Substitutions in a nanobody directed at DNA protection during starvation protein

Target, DNA protection during starvation protein: MMKQKYYQSPAEIASFSPRPSLADSKAVLNQAVADLSVAHSILHQVHWYMRGRGFMIWHPKMDEYMEEIDGYLDEMSERLITLGGAPFSTLKEFSENSQLKEVLGDYNVTIEEQLARVVEVFRYLAALFQKGFDVSDEEGDSVTNDIFNVAKASIEKHIWMLQAELGQAPKL

Starting nanobody (VHH, 115 residues): QLQLVESGGGLVQAGGSMRLSCAASRNVNSDILGWHRQAPGKQRELVAKILVNFPDYADSVKGRFTISRDNTKNTVYLQMNSLKVEDTAVYYCAAEEPAGDDPYWGQGTQVTVSS

The site comprised helical target residues, including Ala27, Val28, Gln31, Arg123, Tyr124, Ala127 and Lys131, and loop residues such as Gln99 and Lys171. The nanobody engaged it through its three binding loops (CDR1 to CDR3) and framework residue Asn71. Numbering is sequential along each chain and follows no antibody scheme.

All structures were predicted, and each effect came from comparing computed interfaces, with nothing measured experimentally. Each round modified the best design so far, termed the baseline, and was judged against it.

Round 1. The binder received Asn29→Asp in CDR1, with Leu51→Asn and Asp56→Gln in CDR2. Asn29 had grazed target Gln99, Leu51 had rested on target Ala127, and Asp56 had formed a salt bridge with target Lys131. The predicted effect was negative, and the starting design remained the baseline. The variant could not be placed reliably on the target. Losing a nonpolar contact and a charge pair may have contributed, but the substitutions were not separated.

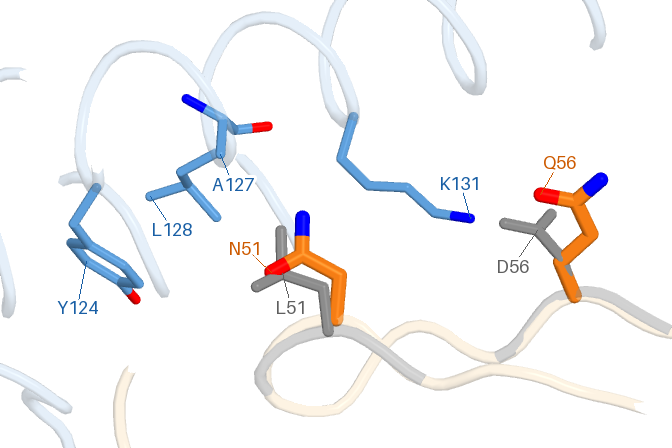
Overlay of binder Leu51→Asn and Asp56→Gln near target Ala127 and Lys131, with old side chains gray, new ones orange and target residues blue. In every panel, a dashed line is a polar contact in that particular model; the discussion ignores those that don't recur across predictions.

Round 2. Leu51→Val and Phe54→Val in CDR2 were combined with Ala99→Trp in CDR3. Leu51 had contacted target Ala127 and Ala99 target Arg123, while Phe54 had covered target Ala27, Val28, Gln31 and Lys131. Predicted affinity decreased, so none was kept. No dependable binding geometry emerged. The valines may have been too short to maintain packing, or tryptophan too bulky for its position.

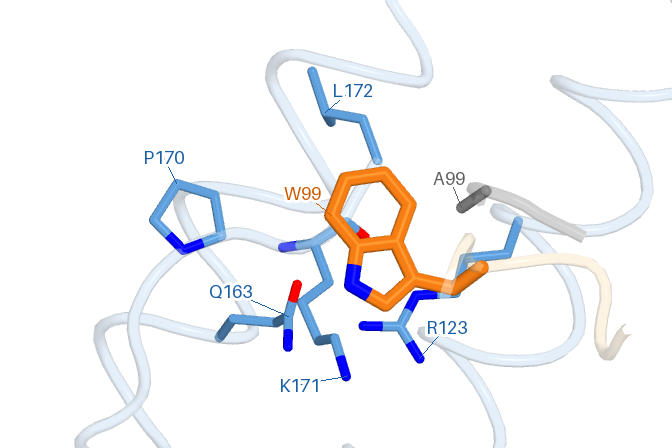
Overlay of binder Ala99→Trp near target Arg123, Lys171 and Leu172.

Round 3. Ser30→Ile replaced a small polar CDR1 residue that lay against target Tyr124. The substitution was predicted to strengthen binding and entered the baseline. Ile30 retained that contact and also reached target Gln99, Leu100 and Glu120. Its larger, branched side chain probably filled space between the tyrosine ring and the neighboring target loop.

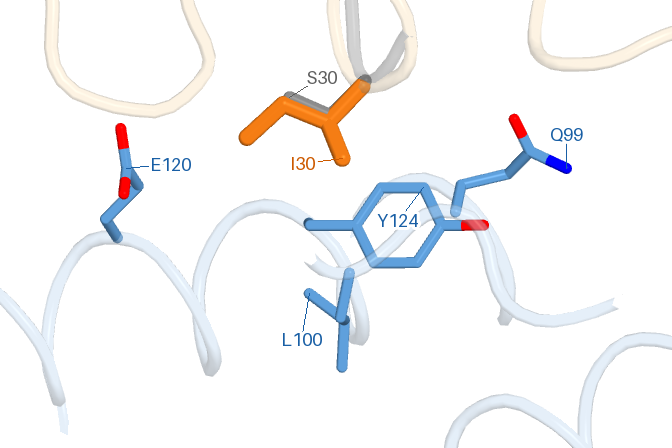
Binder Ser30→Ile with target Gln99, Leu100, Glu120 and Tyr124.

Round 4. Ile30→Ser was made together with Glu97→Gln and Gly100→Glu in CDR3. Ile30 had packed against target Gln99, Leu100, Glu120 and Tyr124, whereas Glu97 had only brushed target Arg123, and Gly100 target Arg123 and Lys171. The predicted effect was negative, and the baseline stood. Ser30 touched only Tyr124, and neither new CDR3 residue held a consistent target contact. Reduced packing at position 30 was a likely contributor, given round 3.

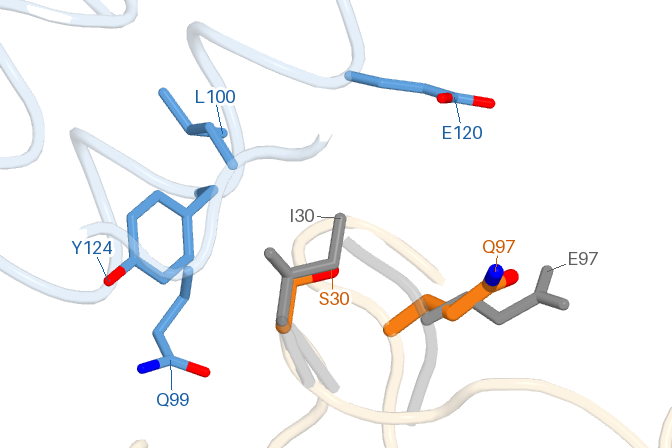
Binder Ile30→Ser and Glu97→Gln, shown with target Gln99, Leu100, Glu120 and Tyr124.

Round 5. Asp102→Gly removed a CDR3 side chain that had no persistent contact with the target. Predicted affinity decreased sharply, and Asp102 was retained. The variant's position on the target was uncertain, and direct contacts did not explain the loss. Aspartate may have supported the shape of CDR3, which a flexible glycine could have loosened.

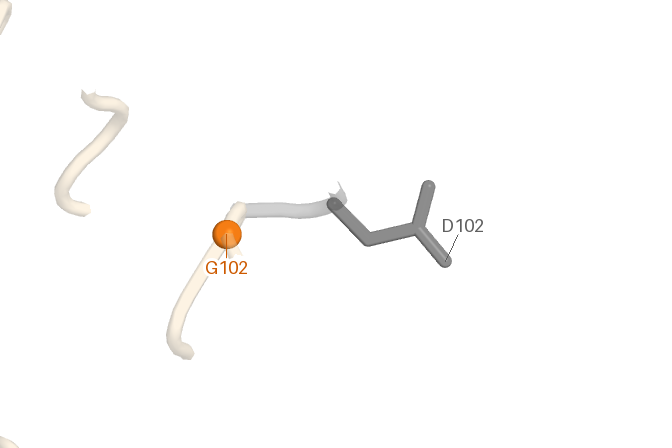
Overlay of binder Asp102→Gly, with no target residue near enough to be drawn.

Round 6. Phe54→Leu altered the CDR2 residue lying across target Ala27, Val28, Gln31 and Lys131. This was predicted to weaken binding greatly and was not adopted. No reliable complex was obtained. Because leucine is also hydrophobic, the result suggested that this helical surface needed the size or flat face of the aromatic ring.

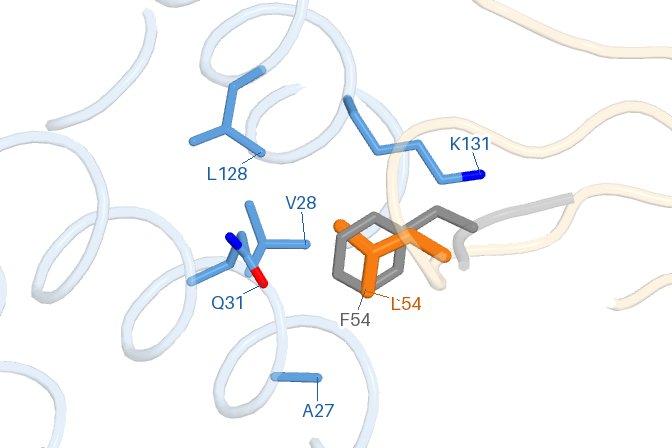
Binder Phe54→Leu with target Ala27, Val28, Gln31, Leu128 and Lys131.

Round 7. The substitutions were Asn29→Asp, Asp56→Tyr and Asp101→Thr. Asn29 had lightly touched target Gln99, Asp56 had paired with target Lys131, and Asp101 in CDR3 had both packed against and formed a salt bridge with target Lys171. The predicted effect was strongly negative, leaving the baseline unchanged. New contacts could not be assigned. Removing the acidic partners of both lysines was a plausible cause, although neither removal was tested alone.

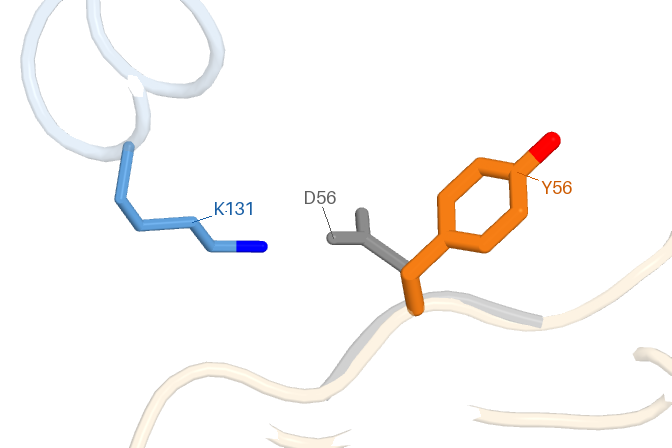
Overlay of binder Asp56→Tyr beside target Lys131.

Round 8. Leu51→Tyr, Pro55→Trp and Gly100→Glu were introduced together. Leu51 had sat on target Ala127, the Pro55 backbone had hydrogen-bonded to target Lys131, and Gly100 had skimmed target Arg123 and Lys171. A large decrease in predicted affinity followed, and the set was dropped. The variant had no well-defined placement. Two bulky aromatics may have crowded CDR2, or the loss of proline may have relaxed its backbone, but no single substitution could be blamed.

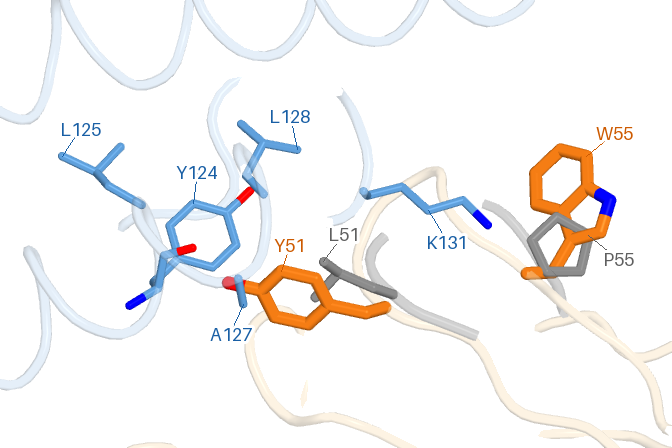
Overlay of binder Leu51→Tyr and Pro55→Trp near target Tyr124, Ala127, Leu128 and Lys131.

Round 9. Phe54→Asp, Pro55→Leu and Asp56→Leu changed a continuous stretch of CDR2. The original residues had engaged target Lys131 by packing, a backbone hydrogen bond and a salt bridge, respectively, and Phe54 had also covered target Ala27, Val28 and Gln31. The combination was predicted to weaken binding severely and was discarded. Its binding geometry was unresolved. Putting a charge in place of the ring, and a hydrocarbon in place of the acid, probably mismatched the target surface.

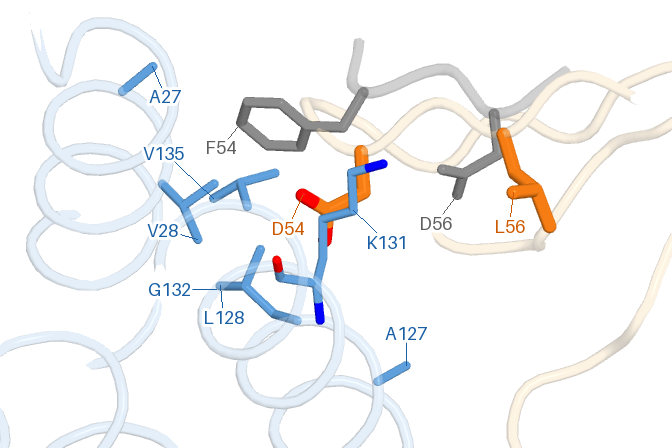
Overlay of binder Phe54→Asp and Asp56→Leu near target Ala27, Val28, Leu128 and Lys131.

Round 10. Ala99→Gly removed a methyl group from a CDR3 residue that, in this baseline, made only marginal contact with target Arg123. Predicted affinity increased, and Gly99 was carried forward alongside Ile30. Glycine lightly touched target Arg123, Lys171 and Leu172. Such faint contacts did not clearly explain the gain, though the loop may have settled more easily against the target's C-terminal end.

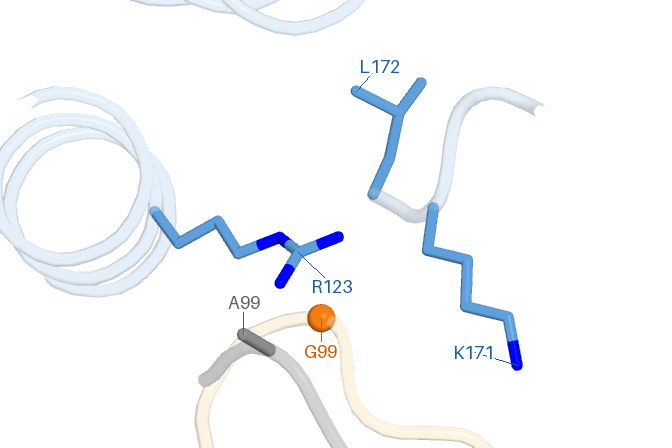
Overlay of binder Ala99→Gly near target Arg123, Lys171 and Leu172.

Round 11. Asn29→Ser and Ile30→Ser in CDR1 accompanied Pro98→Val in CDR3. Asn29 had packed against target Gln99, Ile30 against target Gln99, Glu120 and Tyr124, and Pro98 against target Arg123 and Tyr124. The predicted effect was negative and large, so the baseline was kept. Ser29 hydrogen-bonded to target Lys101 and Ser30 to the backbone of target Gln99, while Val98 contacted target Arg123 and Ala127. Positions 30 and 98 had thus both left Tyr124, and the new hydrogen bonds apparently did not compensate.

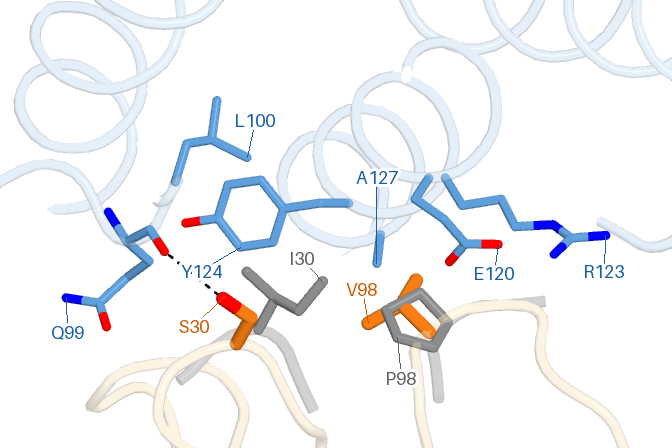
Binder Pro98→Val and Ile30→Ser with target Gln99, Arg123, Tyr124 and Ala127.

Round 12. Val52→Ile added one carbon to a CDR2 side chain seated among target Gln31, Gln99 and Tyr124. Predicted affinity decreased steeply, and Val52 stayed. The modelled complex was too uncertain to show new contacts. Valine may already have filled the available space, leaving no room for even a conservative enlargement.

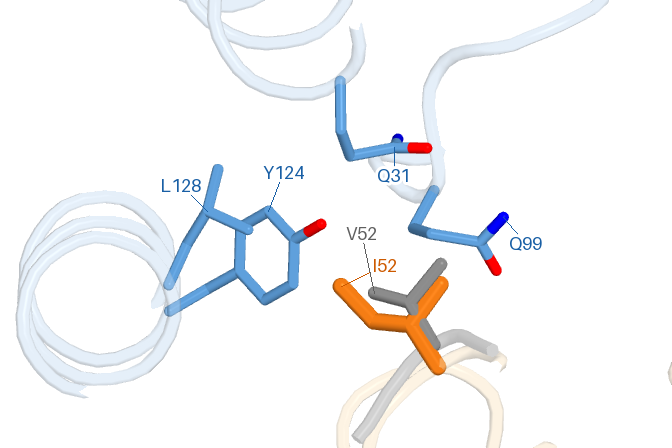
Binder Val52→Ile with target Gln31, Gln99, Tyr124 and Leu128.

Round 13. Gly99→Glu placed an acidic side chain where glycine had grazed target Arg123, Lys171 and Leu172. It was predicted to weaken binding greatly and was not retained. Glu99 packed against Arg123 and made a backbone hydrogen bond to it, but also lay close to target Glu120, and binder Asp101 lost its packing against Lys171. Repulsion between the glutamates and disturbance of CDR3 probably outweighed the added contacts.

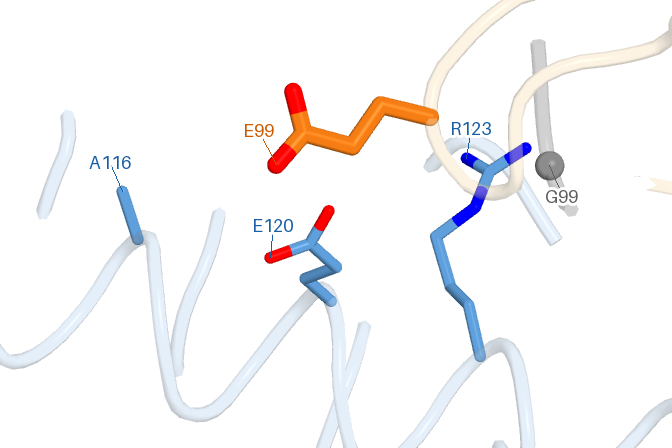
Overlay of binder Gly99→Glu near target Ala116, Glu120 and Arg123.

Round 14. Val52→Gln put a longer, polar residue in place of the valine contacting target Gln31, Gln99 and Tyr124. The predicted effect was strongly negative, and the baseline did not change. No trustworthy arrangement on the target was found. Since isoleucine had fared similarly, excess size was a simpler explanation than polarity alone.

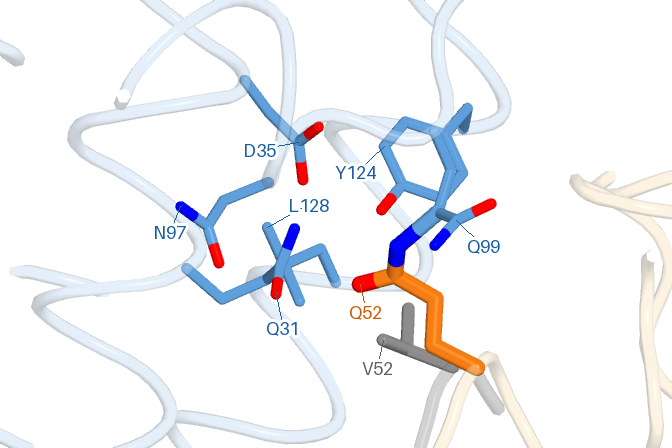
Binder Val52→Gln with target Gln31, Asp35, Gln99 and Tyr124.

Round 15. Ile30→Thr, Leu51→Phe and Gly99→Ala changed one residue in each CDR. Ile30 had contacted target Gln99, Glu120 and Tyr124, Leu51 had touched target Ala127, and Gly99 had brushed target Arg123, Lys171 and Leu172. Predicted affinity increased, and all three entered the baseline. Phe51 spread across target Tyr124, Ala127, Leu128 and Lys131, Thr30 kept Gln99 and Tyr124, and Ala99 packed against Arg123 and Leu172. Elsewhere, binder Phe54 lost contact with target Leu128, binder Pro55 its hydrogen bond to Lys131, and binder Asp101 its packing against Lys171, though that salt bridge remained. Broader coverage of the helix by Phe51 may have offset these losses, but the gain could be assigned only to the combination.

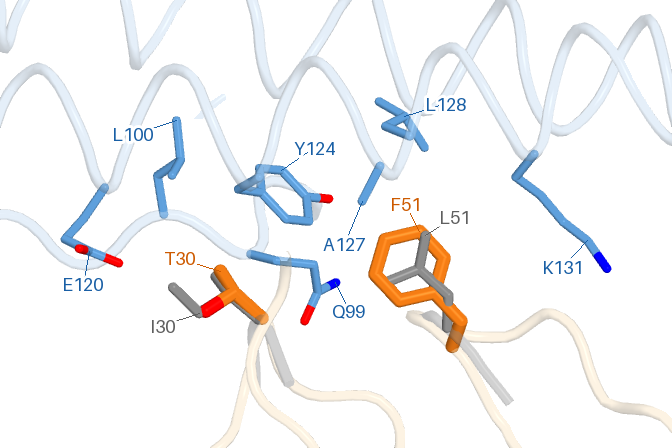
Binder Leu51→Phe and Ile30→Thr with target Gln99, Tyr124, Ala127, Leu128 and Lys131.

The round 15 variant was the best overall, differing from the start by Ser30→Thr and Leu51→Phe. It was predicted to bind far more strongly than the starting design, and its interface was modelled with moderate confidence.

Final nanobody: QLQLVESGGGLVQAGGSMRLSCAASRNVNTDILGWHRQAPGKQRELVAKIFVNFPDYADSVKGRFTISRDNTKNTVYLQMNSLKVEDTAVYYCAAEEPAGDDPYWGQGTQVTVSS

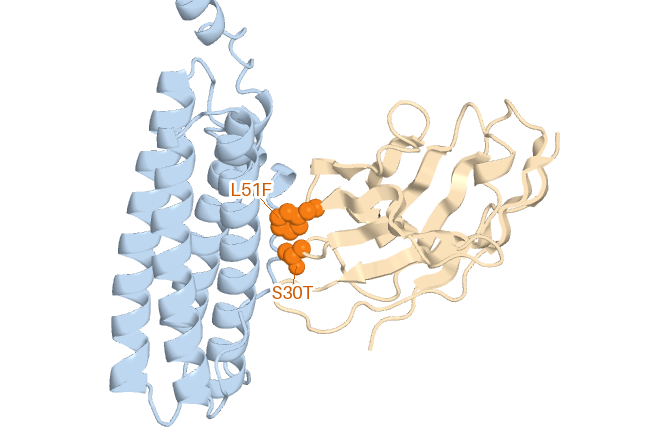
The final complex, with the target pale blue, the binder pale orange and side chains that differ from the start as orange spheres.

Overall, the predictions favored a binder whose CDR2 packed closely against the target helices. This meant phenylalanine at position 54 over target Ala27, Val28 and Gln31, and a compact valine at position 52 beside target Tyr124. Phenylalanine at position 51 suited the best combination, whereas asparagine, valine and tyrosine appeared there only in unfavorable ones. Around target Tyr124, the preferred designs also kept binder Pro98 and a branched residue at position 30, either isoleucine or, in combination, threonine. They retained binder Asp56 and Asp101 opposite target Lys131 and Lys171, the hydrogen bond from binder Asn71 to target Gln99, and glycine or alanine at binder position 99.

The predictions argued against enlarging binder Val52, removing the ring of Phe54, using serine at position 30, or placing an acid near target Glu120. They also favored keeping binder Asp102, even though it made no consistent contact with the target.